Client: How does a binder grip a site made mostly of loops, where exposed backbone and acidic side chains lie among small hydrophobic patches?

Consultant: It has to replace the water around polar groups with suitable partners while covering the nonpolar spots. That is the problem on this face of the Salmonella reactive intermediate/imine deaminase. Every structure and effect here comes from comparing computed models, with nothing measured.

Client: The target sequence is: MNVIINSPDAPAAVGPYVQAVKANGFIFVSGCIPLEPETNTLCPGGIKEQTRRVMMNLQAVLNADGLKFSHIVKTTCFIRDMNEFPEFNEVYESFFNGQFPARSCIEVCRLPRDALVEIEAIVSQ

The starting minibinder, of 87 residues, is: GRRPRASGAEQDAEVRRAARALRRLRREVRRRLGDDEGRRSQIYAALGNSFKLALIEFARRYIPSEAERRRFVRAFRRELRAIRAEQ

Backbone model:
Amino acid sequence: MNVIINSPDAPAAVGPYVQAVKANGFIFVSGCIPLEPETNTLCPGGIKEQTRRVMMNLQAVLNADGLKFSHIVKTTCFIRDMNEFPEFNEVYESFFNGQFPARSCIEVCRLPRDALVEIEAIVSQ
Amino acid sequence: GRRPRASGAEQDAEVRRAARALRRLRREVRRRLGDDEGRRSQIYAALGNSFKLALIEFARRYIPSEAERRRFVRAFRRELRAIRAEQ
């Protein structure tokens, strides 16, 4: 059975999923939505605030296994409104040190909790 | 009816009780599963999530101040970090 990663500093999983799974030298991180870790409620604000919250939640999951954003090889980003892509991008970019992963970003009709953004990641090492 | 409010001392005691209970359960899981890290990690994740969610609910019910609720949950997060590091 693959090892499960569960960070105390990321929102607690409240469904039939875990925060992340280690398998075959990779880590598969569940889609993070902008929940506050202390309350499991949606972070207030717009796309910038919610993207920052998602990136911090992702960071918490990485930190639980001693990993950094530079270890991410692929992100998949889901946003509610592609017109907000530049603002999303600004915050997303700020968490990397010029080493960017492969990425897909798509516009979706609805996300859990009516979030504006969700990001999942595949991590190596 | 109106729910009793938890004092600061009662809040601190609840965090300590939860942390002790979680440690006991993790020791039992380790004893039963030994070197099966995959299965142990699954149960450890479930236990950690359950305890954290329970303390979030305790805070919602018994701690009326938002600032105090955040402090209370953060105190348990610190315990969770320490407990996780003991693996």

What happens if the binder's alanine 45 goes to leucine and arginine 84 to leucine?

Consultant: That variant is predicted to bind far worse, with no reliable placement on the target. Ala45, in the binder's helix 2, rests against target Asn6, while Arg84, in helix 3, touches target Ala64 and hydrogen-bonds to its backbone. Leucine might crowd the first spot and cannot make that bond at the second, but the effects are inseparable.

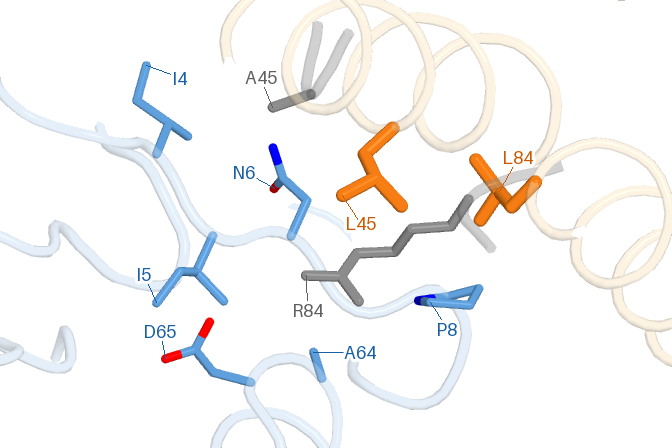
Alanine 45 to leucine and arginine 84 to leucine near target Asn6 and Ala64, with old side chains gray, new ones orange and target residues blue. Dashes in these pictures mark polar contacts in a single prediction; the discussion ignores those that don't recur across predictions.

Client: What about isoleucine 56 to leucine?

Consultant: A much weaker binder is expected, and the complex becomes uncertain. Ile56 in helix 2 lies against target Glu38 and Thr39. Leucine has the same size but branches farther out, so shape may matter here.

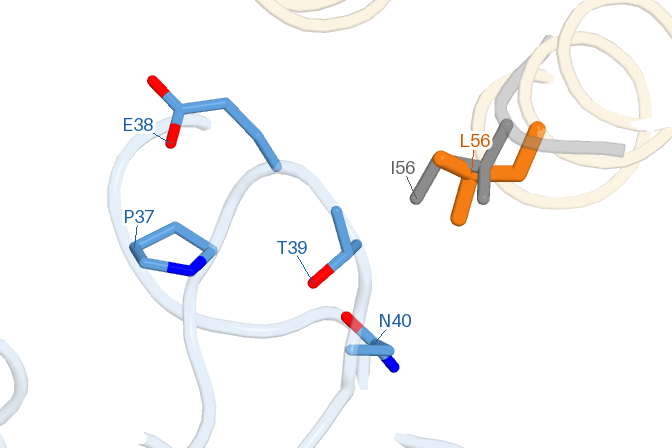
Isoleucine 56 to leucine, overlaid on the earlier pose, near target Glu38 and Thr39.

Client: And glycine 48 to glutamine?

Consultant: This is predicted to bind better and becomes the best design so far. Gly48 in helix 2 has no lasting target contact, whereas glutamine hydrogen-bonds to the backbone of target Asn6 and leans on Pro8. Binder Arg39 also picks up target Met1. The amide probably suits the exposed backbone, and replacing glycine may steady the helix.

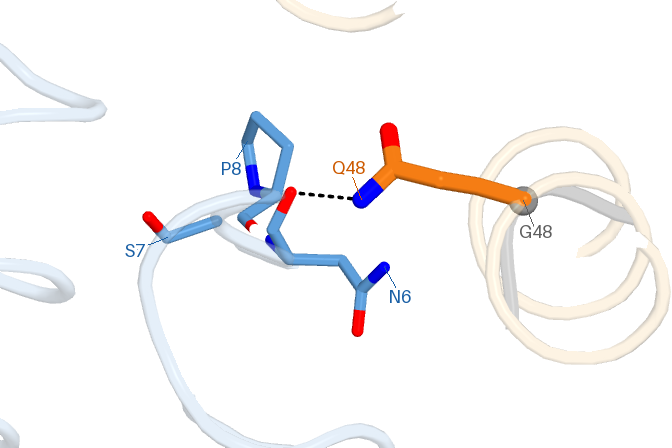
Glycine 48 to glutamine beside target Asn6, Ser7 and Pro8.

Client: From there, how do glutamine 48 to alanine and arginine 81 to proline fare?

Consultant: The pair is predicted to bind far worse, leaving no dependable pose. Alanine lacks the amide that reaches target Asn6. Proline cannot keep Arg81's salt bridge to target Asp9 and may distort helix 3. Either swap could contribute.

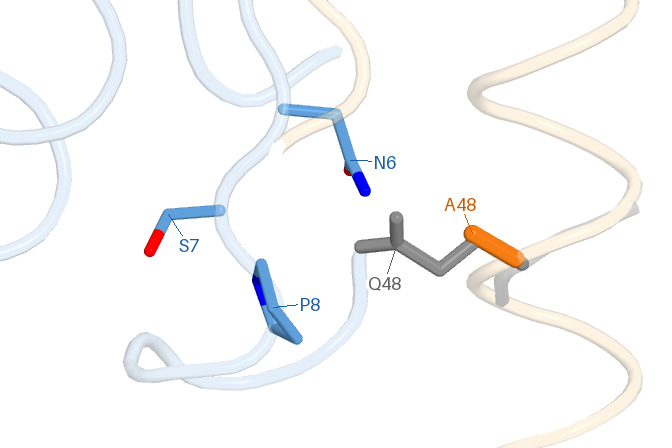
Glutamine 48 to alanine near target Asn6 and Pro8.

Client: Suppose arginine 70 goes to tyrosine?

Consultant: Expect a much weaker binder, with no clear docking position. Arg70 in helix 3 forms salt bridges with target Glu36 and Glu38. Tyrosine is neutral, which suggests that this acidic loop needs a positive partner here.

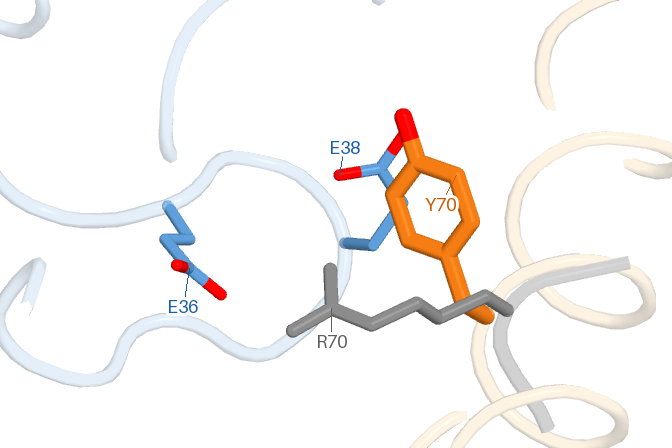
Arginine 70 to tyrosine, overlaid on the earlier pose, near target Glu36 and Glu38.

Client: And asparagine 49 to leucine with arginine 70 to aspartate?

Consultant: Together they are predicted to bind far worse, and the pose is unresolved. Asn49 in helix 2 hydrogen-bonds to target Asn6 and touches Ala12. Leucine cannot supply that bond, while aspartate would put negative charge near the target's glutamates. Neither can be singled out.

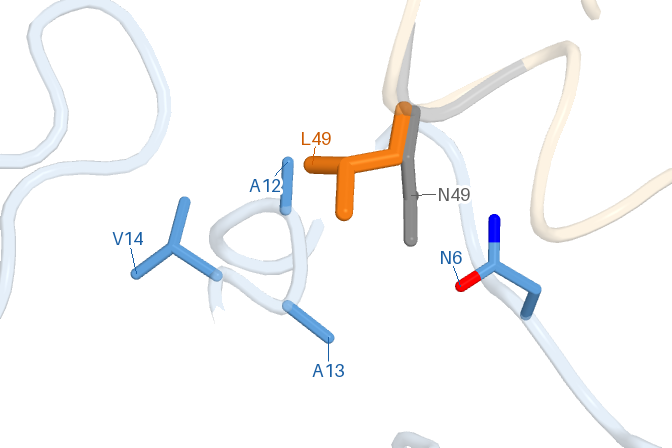
Asparagine 49 to leucine, overlaid on the earlier pose, near target Asn6 and Ala12.

Client: What does lysine 52 to tyrosine do?

Consultant: It is predicted to bind worse. Lys52 in helix 2 hydrogen-bonds to the backbone of target Pro8, Ala10 and Pro37. Tyrosine keeps the Pro37 bond and rests on target Ala12, which binder Asn49 stops touching. Binder Ala45 replaces Ser41 in packing against target Ile4, and binder Ile56 leaves target Glu38. A hydroxyl probably cannot bridge the loops as lysine's ammonium group does.

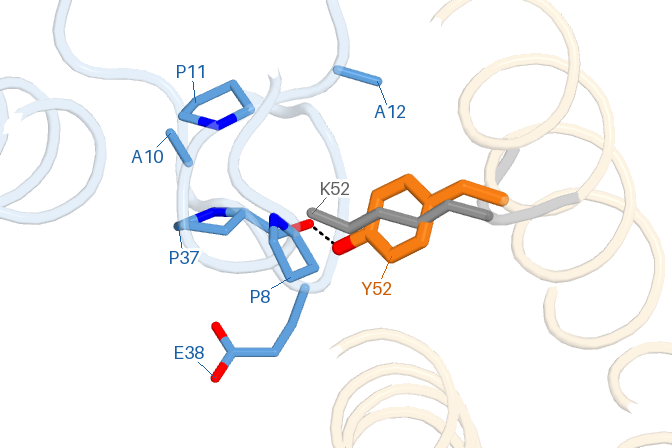
Lysine 52 to tyrosine among target Pro8, Ala10, Ala12 and Pro37.

Client: How about isoleucine 56 to methionine plus arginine 77 to tyrosine?

Consultant: This variant is expected to be a far weaker binder and has no trustworthy pose. The swaps alter Ile56's fit against target Glu38 and Thr39 and remove the charge with which Arg77, in helix 3, pairs with target Asp9 and Glu38. Their separate effects are unknown.

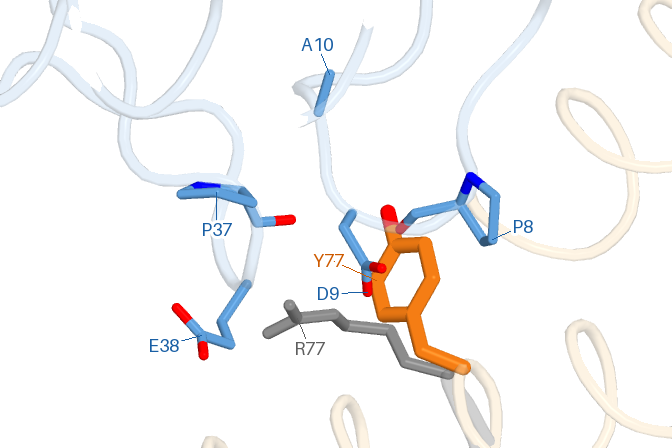
Arginine 77 to tyrosine, overlaid on the earlier pose, near target Asp9 and Glu38.

Client: And asparagine 49 to glutamine?

Consultant: It is predicted to bind much worse, without a settled position on the target. The amide remains, but an extra carbon may carry it past the spot where it meets target Asn6.

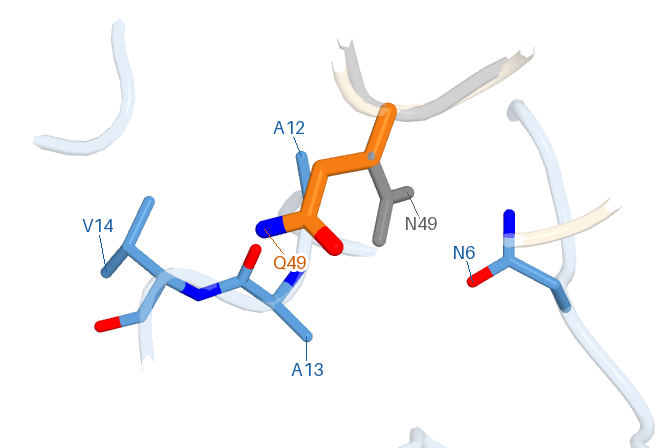
Asparagine 49 to glutamine, overlaid on the earlier pose, near target Asn6 and Ala12.

Client: What if serine 41 goes to methionine?

Consultant: A far weaker binder is expected. Ser41 in helix 2 nestles against target Val3 and Ile4 and hydrogen-bonds to Ile4's backbone, whereas methionine only grazes Ile4. Binder Ala45 gains a backbone hydrogen bond to target Asn6, but binder Glu37 and Arg39 lose target Val3 and Met1. A small hydroxyl side chain seems to hold the target's N-terminus close.

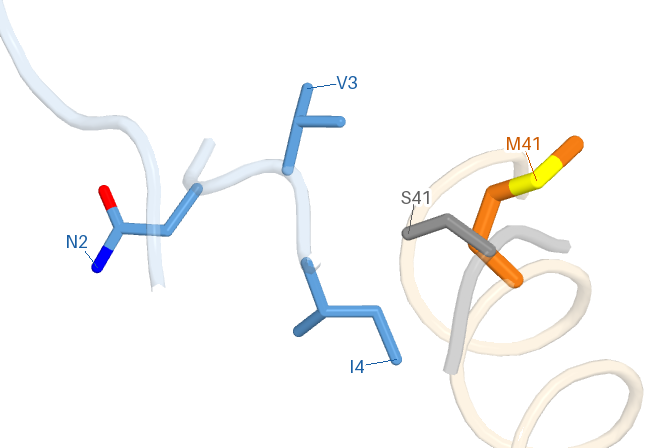
Serine 41 to methionine beside target Val3 and Ile4.

Client: And leucine 53 to tyrosine?

Consultant: That is predicted to bind far worse, with no convincing complex. Leu53 in helix 2 covers target Ala12 and Val14. A larger ring with a polar tip may fit this small hydrophobic patch poorly.

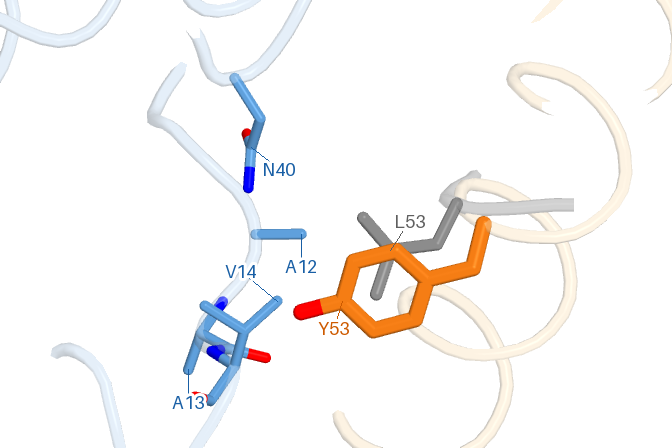
Leucine 53 to tyrosine, overlaid on the earlier pose, near target Ala12 and Val14.

Client: What about asparagine 49 to phenylalanine?

Consultant: The variant is expected to be a much weaker binder, and its placement is unclear. The ring cannot replace the hydrogen bond to target Asn6. Taken with the glutamine result, this suggests that both polarity and short reach matter.

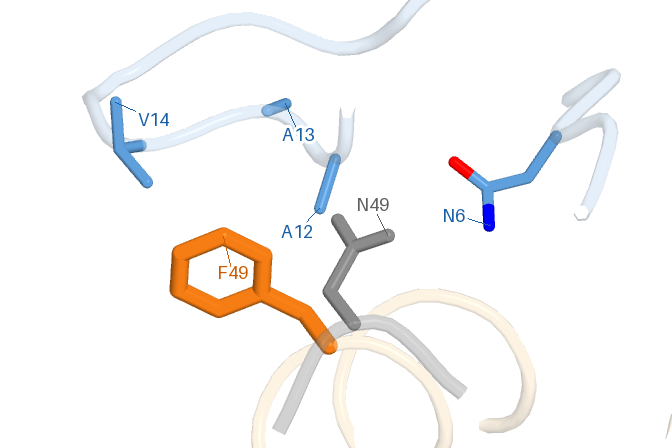
Asparagine 49 to phenylalanine, overlaid on the earlier pose, near target Asn6 and Ala12.

Client: How does arginine 77 to methionine fare?

Consultant: It is predicted to bind far better, making it the best design so far. The salt bridges to target Asp9 and Glu38 give way to packing against both residues, and binder Arg84 gains contact with target Pro8. The binder's Arg70, Arg74 and Arg81 already serve those acids, so a flexible neutral chain may relieve crowding of positive charge.

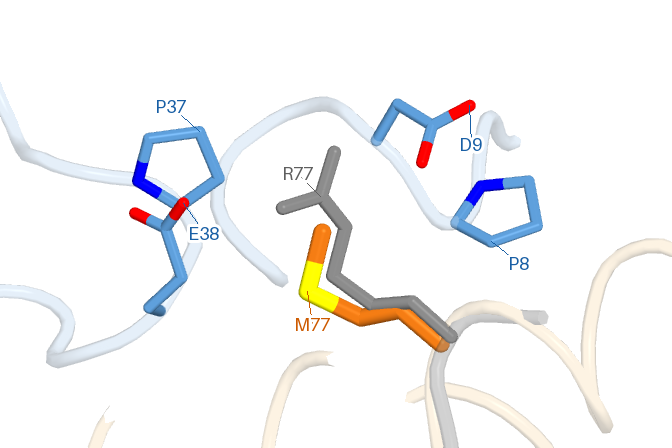
Arginine 77 to methionine near target Asp9 and Glu38.

Client: With that kept, what about leucine 80 to phenylalanine?

Consultant: A weaker binder is expected. Either side chain at this helix 3 position touches target Pro8. With the ring, however, binder Met77 trades target Glu38 for Pro8, binder Gln48 loses its bond to target Asn6, and binder Arg39 leaves target Met1. The added bulk may shift its neighbors.

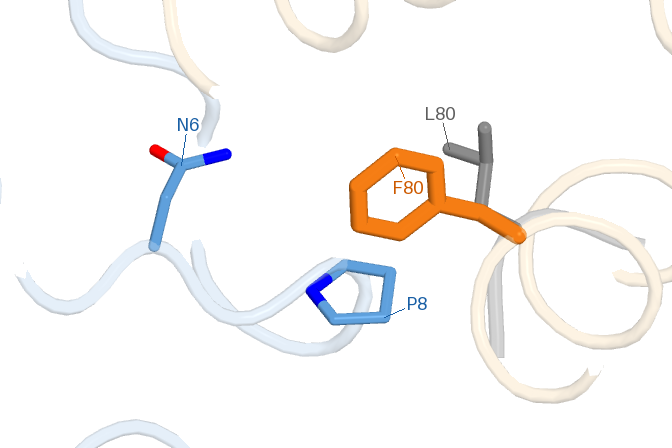
Leucine 80 to phenylalanine near target Asn6 and Pro8.

Client: And glutamine 42 to leucine with isoleucine 43 to alanine?

Consultant: This pair is predicted to bind better and is now the best design so far. In helix 2, Gln42 touches target Ile4, while leucine reaches Met1 as well. Position 43 has no persistent target contact either way. Binder Met77 loses target Asp9, and binder Arg81 and Arg84 stop packing against target Pro8. Leucine plausibly suits the hydrophobic N-terminus, though neither swap is assessed alone.

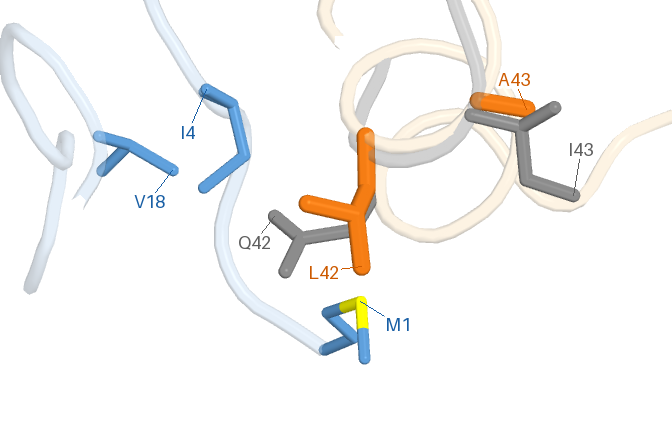
Glutamine 42 to leucine and isoleucine 43 to alanine near target Met1, Ile4 and Val18.

Client: From that design, what does lysine 52 to leucine do?

Consultant: It is predicted to bind far worse, with no reliable pose. Leucine's side chain offers no hydrogen bonds to the backbone of target Pro8, Ala10 or Pro37. Tyrosine's smaller setback fits the idea that hydrogen-bond donation matters here.

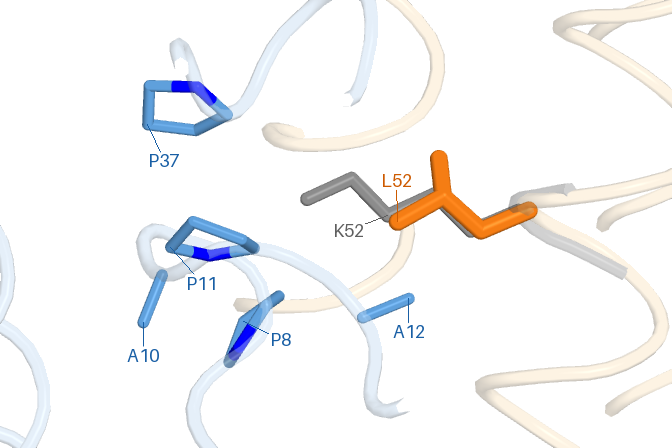
Lysine 52 to leucine, overlaid on the earlier pose, near target Pro8, Ala10 and Pro37.

Client: And methionine 77 to arginine with arginine 84 to alanine?

Consultant: That is expected to be a much weaker binder. Arg77 exchanges methionine's packing on target Glu38 for contact with Asp9 and salt bridges to both, while Ala84 loses arginine's hold on target Ala64. The outcome agrees with the earlier preference for methionine, but either swap may contribute.

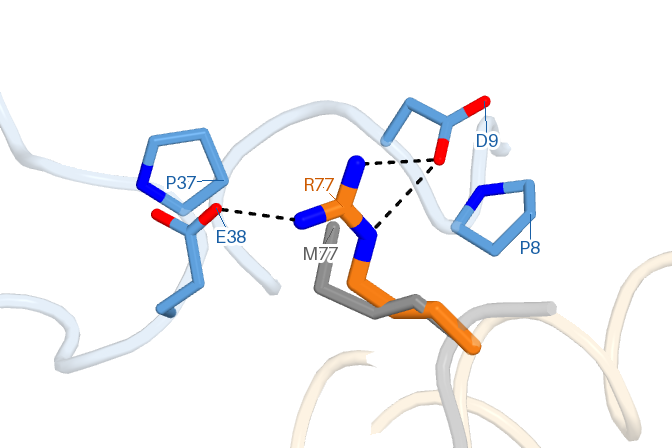
Methionine 77 to arginine near target Asp9 and Glu38.

Client: Which design comes out best overall?

Consultant: The one combining glycine 48 to glutamine, arginine 77 to methionine, glutamine 42 to leucine and isoleucine 43 to alanine. It is predicted to bind far better than the start, with a confidently modelled interface.

Its sequence is: GRRPRASGAEQDAEVRRAARALRRLRREVRRRLGDDEGRRSLAYAALQNSFKLALIEFARRYIPSEAERRRFVRAFMRELRAIRAEQ

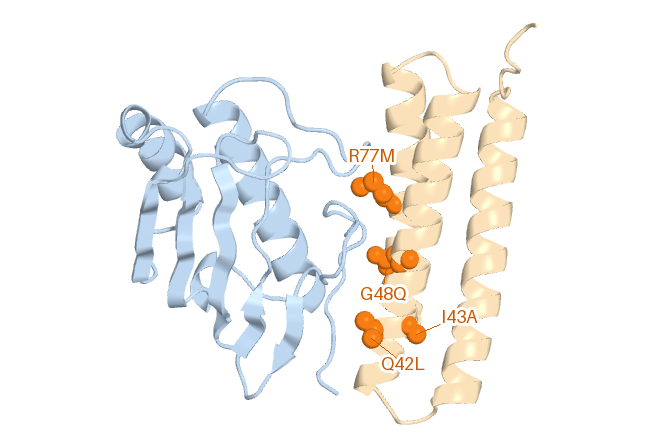
The whole final complex, with the target pale blue, the binder pale orange and side chains that differ from the start as orange spheres.

Client: So what does this target want from a binder?

Consultant: Along binder helix 2, the predictions favor well-sized polar side chains: a small hydroxyl at 41, glutamine at 48 and lysine at 52 for the target's backbone, and a short amide at 49 for its Asn6. They favor aliphatic packing alongside, with Leu53, Ile56 and, less certainly, Leu42.

On helix 3, they favor arginine at 70 facing the acidic loop, neutral methionine at 77 and leucine at 80. Arginines 74, 81 and 84 also contact the target, but their individual value is untested. The predictions argue against aromatic rings at binder positions 49, 52, 53, 70 and 80, against removing hydrogen bonds to the target's backbone, and against assuming that a similar side chain will fit or that more salt bridges always help.